Biochemist: The target is the ferredoxin subunit of a non-heme iron oxygenase, and the binder is a nanobody, each numbered sequentially along its chain.

Target: MAFIEVAKLKDLEPGQAKHVKANNQEIAIFNVDGNIYATTNICLHVGGPLGEGNLEGNTITCPWHGWQYDVINGQCKTIPTFKLQTYKVKIENGKIMVDV

Starting nanobody: QVQLQESGGGLVQAGGSLRLSCAASGRTSSIDIIGWFRQAPGKEREFVATVSVIAGLIVYADFVKGRFTLSRDNAKNMVYLQMNSLKPEDTAVYYCGALALPPGSSYDDFDMYWGQGTQVTVSS

What is the site like?

Structural biologist: It is mostly loops, with hydrophobic target residues such as Leu44, Trp67, Ile79 and Phe82. None of these binders has been made or tested; structures and binding effects alike are predictions.

Biochemist: How does the first step, I33P with Y107F, affect the bound state?

Structural biologist: It is predicted to be greatly destabilised. Ile33 in CDR1 rests against target Leu44, Trp67 and Phe82, while Tyr107 in CDR3 only grazes target His65. The variant has no reliable pose. Proline may distort CDR1, though the mutations aren't separated.

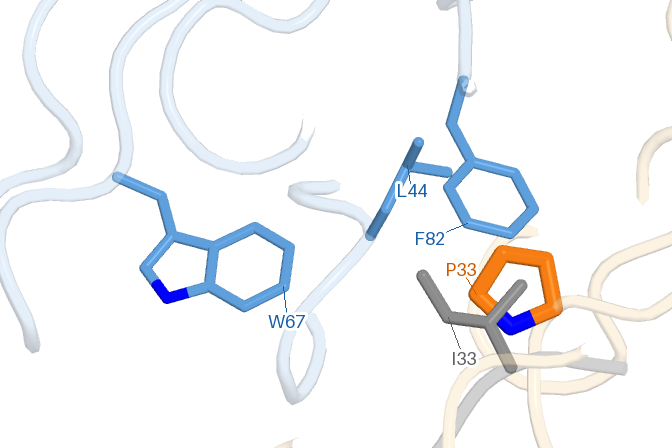
I33P beside target Leu44, Trp67 and Phe82, with the old side chain gray, the new one orange and target residues blue. The close-ups each come from a single predicted structure, whose polar contacts are dashed; some don't hold up in repeat predictions, and the text doesn't count them.

Biochemist: Would I regret ordering L99R with F110R?

Structural biologist: Probably; predicted binding gets far worse. In CDR3, Leu99 meets target Trp67, Ile79 and Phe82, and Phe110 meets target His45, Trp67 and Ile79. No convincing pose remains, plausibly because two positive charges suit this greasy patch poorly.

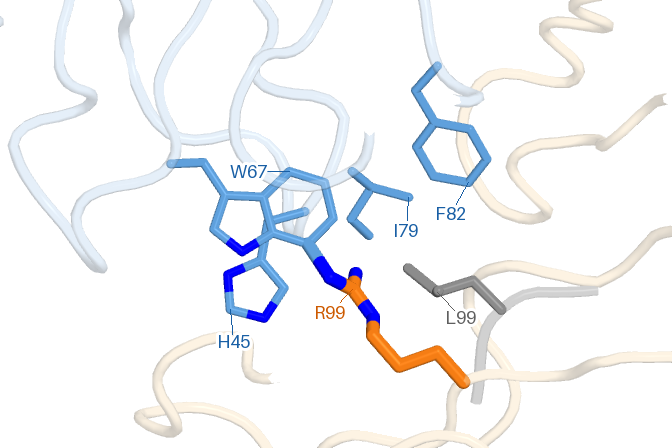
L99R beside target His45, Trp67, Ile79 and Phe82.

Biochemist: Is I33G with Y107S an improvement over the running best?

Structural biologist: No, it's a large predicted setback, with an uncertain pose. Glycine removes the side chain that reaches target Leu44, Trp67 and Phe82, which probably matters more than shortening the binder's peripheral Tyr107.

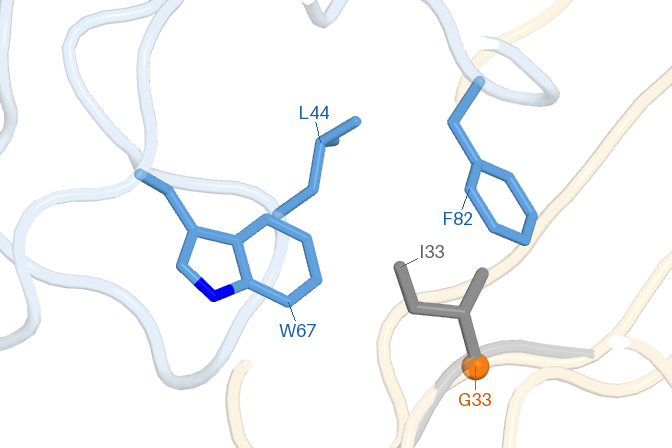
I33G, overlaid on the earlier pose, with target Leu44, Trp67 and Phe82.

Biochemist: Is D108N favourable or unfavourable for binding?

Structural biologist: Favourable in the prediction, so it enters the running best. Neither residue at this CDR3 position holds a steady target contact, so local contacts don't explain the gain. The pose shifts: binder Asp32 hydrogen-bonds to target His45, and framework Phe47 forms a backbone-to-backbone hydrogen bond with target Thr81. Binder Ile33 trades target Leu44 and Phe82 for His45, and Ser52 in CDR2 loses its hydrogen bond to the target's Leu44 backbone.

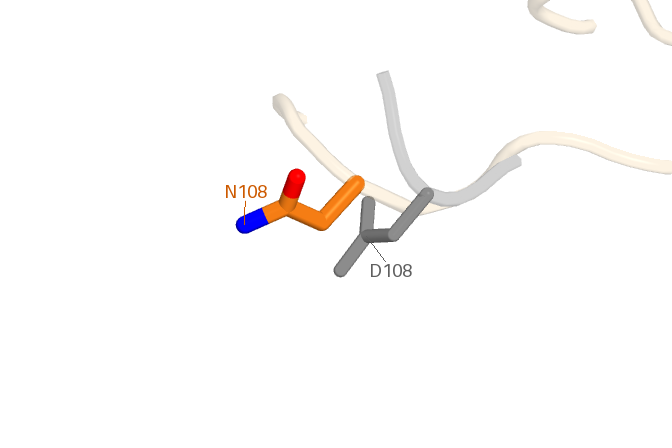
D108N, with no target residue close enough to draw.

Biochemist: Would T50E with L57I count as affinity maturation?

Structural biologist: No, computed affinity erodes sharply. In CDR2, Thr50 lies against target Phe82 and Leu57 against target Val46, whereas the variant can't be placed confidently. A carboxylate beside that phenyl ring is my suspect.

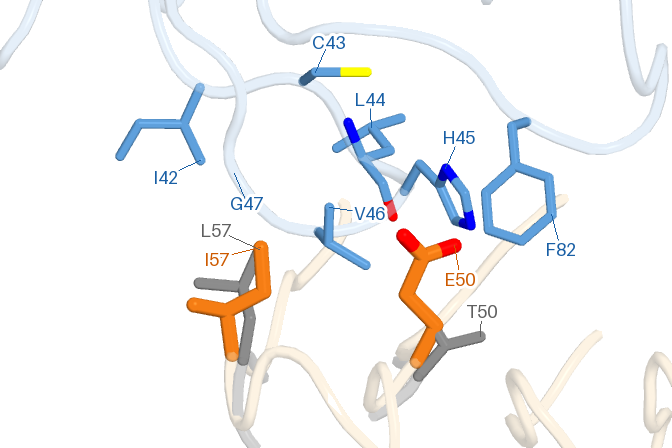
L57I and T50E, overlaid on the earlier pose, with target Ile42, Leu44, Val46 and Phe82.

Biochemist: Is the I33T variant predicted to be the better binder?

Structural biologist: No, predicted far worse. Binder Ile33 sits against target His45 and Trp67, but threonine only brushes His45 and Phe82. Both side chains are beta-branched, so this lone mutation suggests the position needs isoleucine's hydrophobic reach.

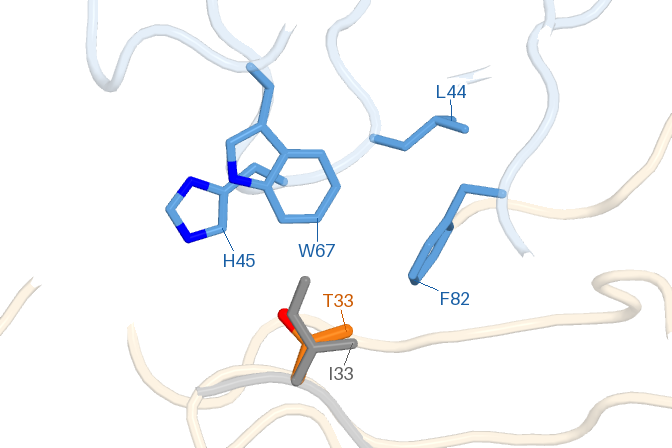
I33T beside target Leu44, His45, Trp67 and Phe82.

Biochemist: What do S52F and M112I together do to the bound state?

Structural biologist: They strongly destabilise it in the model, leaving no dependable pose. Beforehand, binder Ser52 skims target His45 and Val46, and Met112 in CDR3 contacts target Ile79. Phenylalanine may crowd the target loop, but either mutation could contribute.

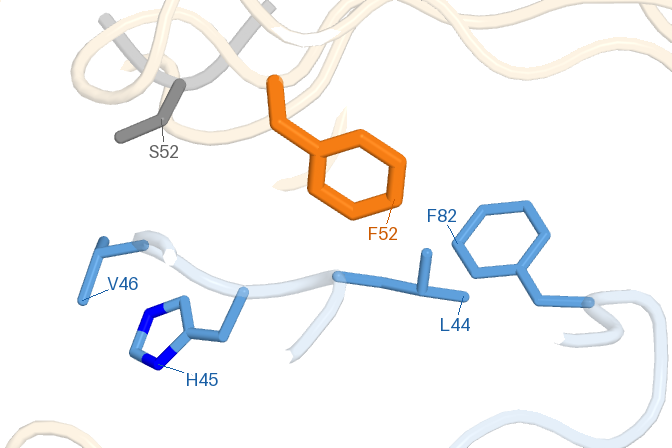
S52F beside target Leu44, His45, Val46 and Phe82.

Biochemist: Is D32Y with Y107T an order I'd regret?

Structural biologist: No, predicted binding improves, and both carry forward. In CDR1, Asp32's hydrogen bond to target His45 gives way to Tyr32 lying against target His45 and Val46. Binder position 107 has no steady contact before or after. The pose shifts again: binder Ile33 leaves target His45 and regains Leu44 and Phe82, while binder Phe47 swaps target Thr81 and Phe82 for Lys83. The aromatic ring may cover the loop better, though its contribution isn't isolated.

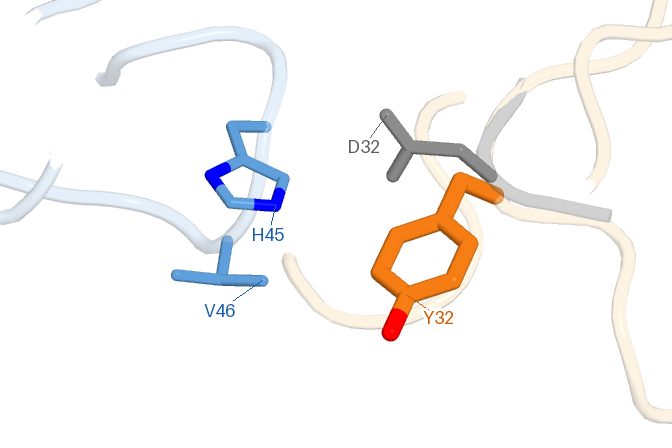
D32Y, with the old binder overlaid on the new pose, beside target His45 and Val46.

Biochemist: Does A55G with V59T improve on the running best?

Structural biologist: No, it's expected to bind far worse, and its placement is unclear. In CDR2, Ala55 lightly touches target Ile42, Val46 and Gly47, and Val59 rests on target Leu84 and Gln85. Glycine may loosen the loop, while threonine makes a nonpolar contact more polar.

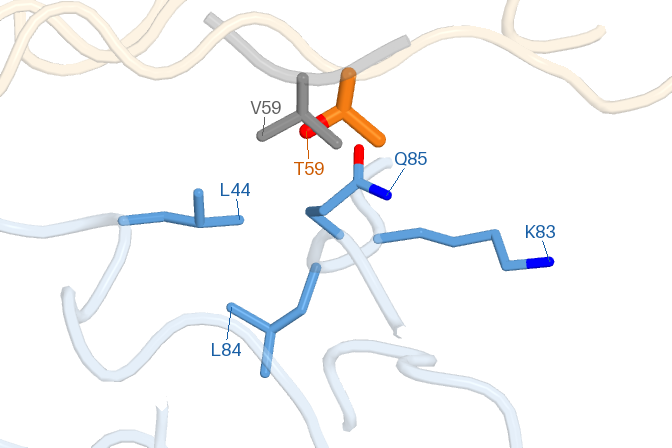
V59T beside target Leu44, Lys83, Leu84 and Gln85.

Biochemist: Favourable or unfavourable: T50S with L57I?

Structural biologist: Favourable for predicted binding, and both join the running best. Binder Ser50 keeps the contact with target Phe82, and Ile57 reaches target Thr40 as well as the Ile42 that leucine touches. Binder Ala55 gains target Val46, and binder Val59 gains target Lys83, suggesting a snugger CDR2. Since L57I also accompanies T50E, glutamate looks the likelier cause of that earlier loss, although the backgrounds differ.

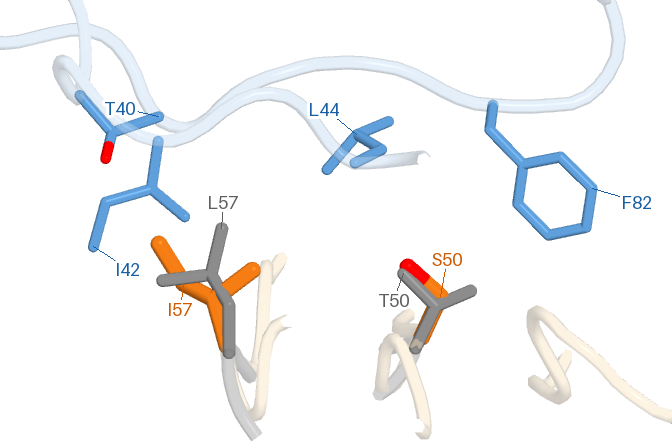
L57I and T50S beside target Thr40, Ile42, Leu44 and Phe82.

Biochemist: Would V59Y mature affinity?

Structural biologist: No, modelled affinity falls steeply. Valine contacts target Lys83, Leu84 and Gln85. Tyrosine keeps Gln85, reaches Thr40 and Leu44, and hydrogen-bonds to the target's Ile42 backbone, while binder Ile57 loses target Thr40. The new bond apparently can't repay the disrupted packing.

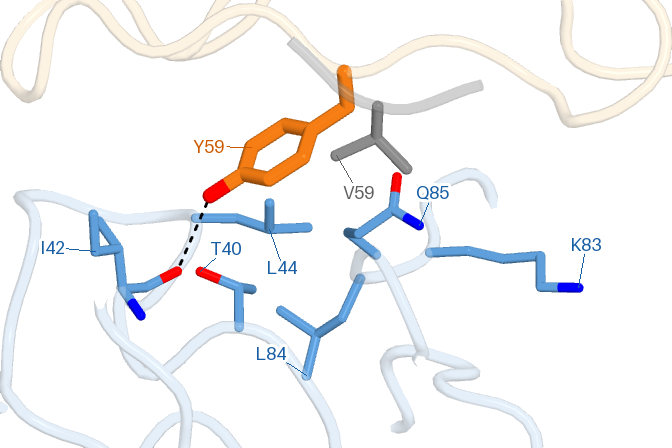
V59Y beside target Thr40, Ile42, Leu44, Lys83, Leu84 and Gln85.

Biochemist: Does S52F with I57V make the better binder?

Structural biologist: No, it's predicted much worse, with no trustworthy pose. In the running best, Ser52 nestles against target Leu44 and hydrogen-bonds to its backbone. A phenylalanine side chain can't make that bond, and binder Val57 has less reach toward target Thr40 and Ile42. Both S52F variants fare badly, though neither isolates it.

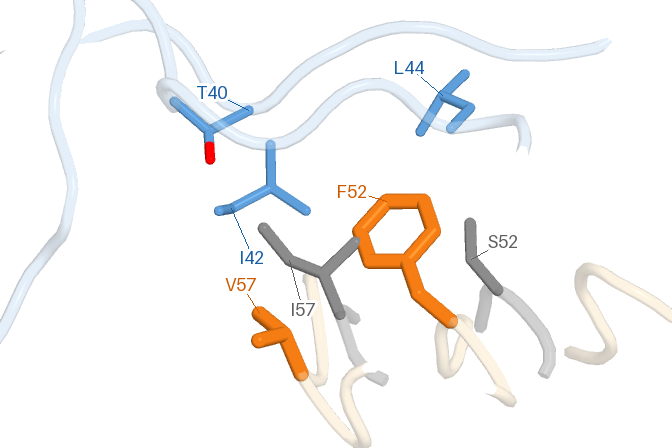
S52F and I57V beside target Thr40, Ile42 and Leu44.

Biochemist: How would you characterise the bound state with I57T and F110D?

Structural biologist: Heavily destabilised, by prediction. Binder Ile57's packing against target Thr40 and Ile42 dwindles to a glancing touch on Ile42. Binder Phe110 leans on target Trp67, whereas aspartate finds no steady partner. Binder Thr107 picks up Trp67, but binder Ala55 loses target Val46. Both mutations remove hydrophobic surface, a likely cost.

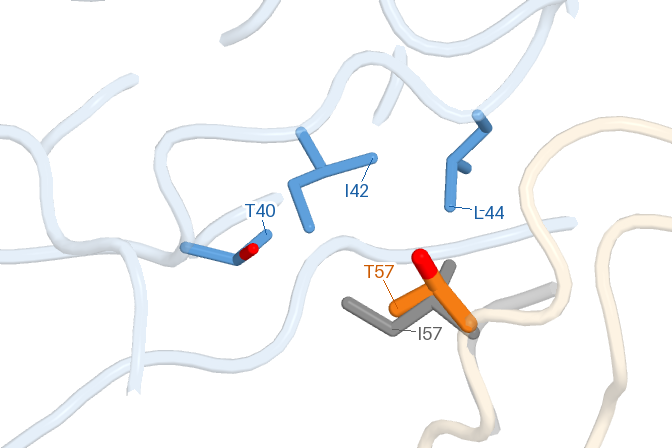
I57T beside target Thr40, Ile42 and Leu44.

Biochemist: Would I regret ordering F110I alone?

Structural biologist: Probably; computed binding is far weaker. The side chain's contact moves from target Trp67 to Ile79. Hydrophobicity alone seems insufficient, and the flat phenyl ring may fit the tryptophan better.

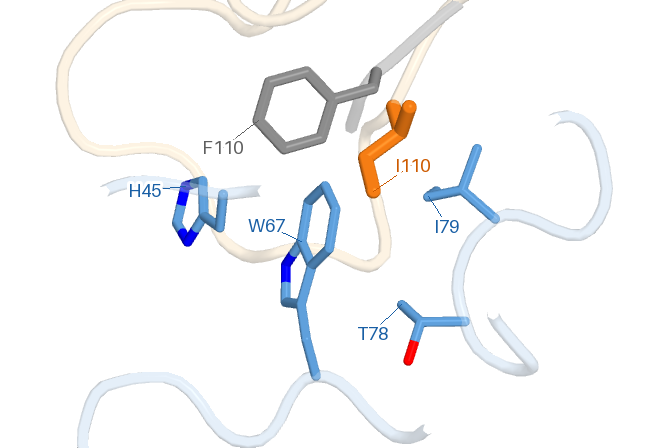
F110I beside target His45, Trp67, Thr78 and Ile79.

Biochemist: Is S52V with F110W an improvement?

Structural biologist: No, predicted binding slips a long way. Binder Val52 still touches target Leu44 but lacks serine's hydrogen bond, while Trp110 keeps target Trp67 and adds Ile79. Binder Thr107 and Asn108 gain target His45 and His65 respectively, and binder Ala55 moves from target Val46 to Ile42. However, binder Ile33 loses target Trp67, and binder Ile57 loses target Thr40. The missing bond, the larger ring or both could be responsible.

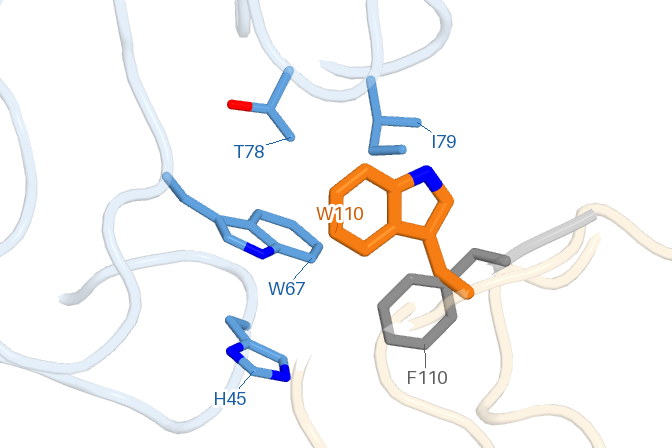
F110W beside target His45, Trp67, Thr78 and Ile79.

Biochemist: Is L99V with F110W favourable or unfavourable?

Structural biologist: Strongly unfavourable in the model. Both positions lose target Trp67: Val99 retains target Ile79 and Phe82, and Trp110 settles on target Thr78 and Ile79. Binder Thr107 gains a backbone hydrogen bond to target His45, but binder Ala55, Ile57 and Met112 lose target Val46, Thr40 and Thr81 respectively. Uncovering Trp67 plausibly contributes.

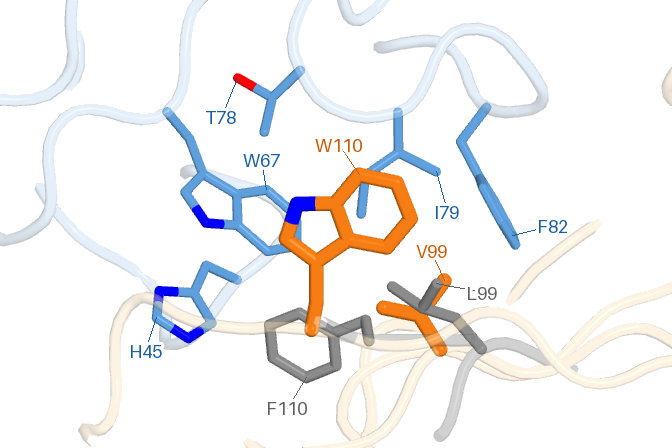
L99V and F110W beside target His45, Trp67, Thr78, Ile79 and Phe82.

Biochemist: Would Y32P with M112I be affinity-maturing?

Structural biologist: No, expected affinity drops greatly. Binder Tyr32 presses on target His45, whereas proline only grazes Leu44 and His45, and binder Ala55 loses target Val46. Ile112 keeps methionine's contacts with target Thr81 and Phe82, so I suspect proline, without clearing M112I.

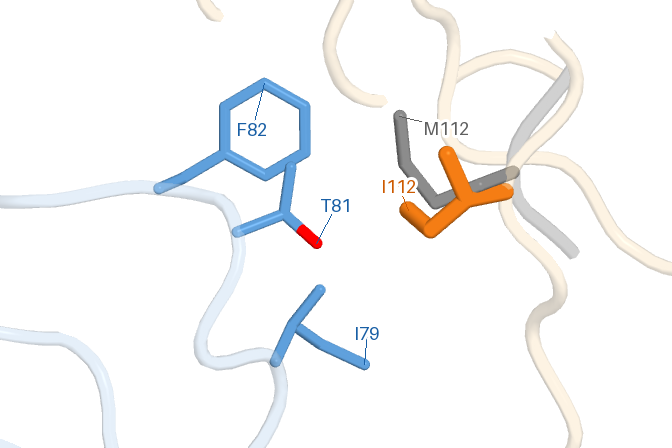
M112I beside target Ile79, Thr81 and Phe82.

Biochemist: Is I33W predicted to give the better binder?

Structural biologist: No, a far worse one, without a well-defined pose. Isoleucine fits among target Leu44, Trp67 and Phe82, where an indole ring is probably too bulky.

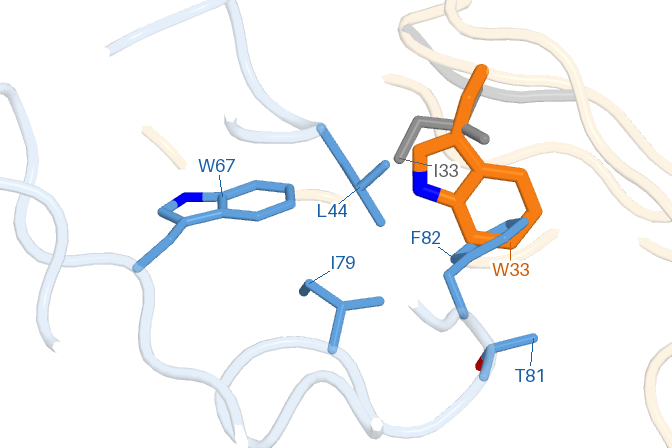
I33W, overlaid on the earlier pose, with target Leu44, Trp67, Ile79, Thr81 and Phe82.

Biochemist: Which design is best overall?

Structural biologist: The one carrying D32Y, T50S, L57I, Y107T and D108N. It is predicted to bind far better than the start, with a confidently modelled interface.

Final nanobody: QVQLQESGGGLVQAGGSLRLSCAASGRTSSIYIIGWFRQAPGKEREFVASVSVIAGIIVYADFVKGRFTLSRDNAKNMVYLQMNSLKPEDTAVYYCGALALPPGSSTNDFDMYWGQGTQVTVSS

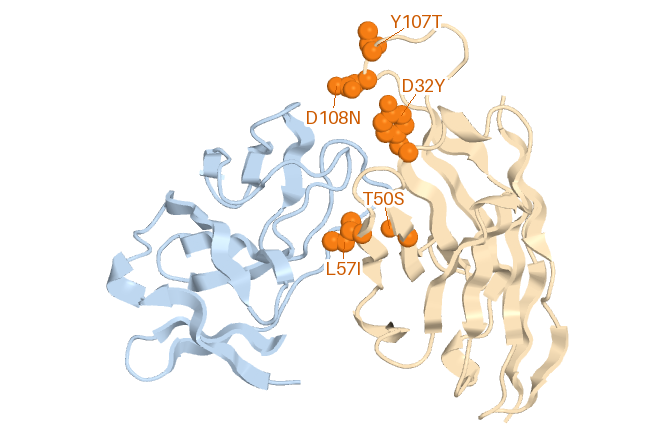
The final complex, with the target pale blue, the binder pale orange and side chains that differ from the start as orange spheres.

Biochemist: So what does this target want from a binder?

Structural biologist: The predictions favour closely fitted hydrophobic cover for target Leu44, Trp67, Ile79 and Phe82, supplied by the binder's aliphatic Ile33 and Leu99 and aromatic Phe110. Binder Phe37, Met112 and Trp114 extend that cover around target Thr81, and binder Tyr32 sets a ring against target His45.

In CDR2, they favour small residues at 50 and 52, with Ser52 bonding to the target's Leu44 backbone, and branched nonpolar ones at 57 and 59. Binder Thr107 and Asn108 belong to the favoured design without steady contacts to explain them.

They argue against charge facing the hydrophobic patch, proline in CDR1, large rings at binder positions 33, 52 or 59, and resizing Ile33, Leu99 or Phe110. The clearest warnings concern positions 33, 59 and 110, where single mutations sharply weaken predicted binding; the others rest on paired mutations.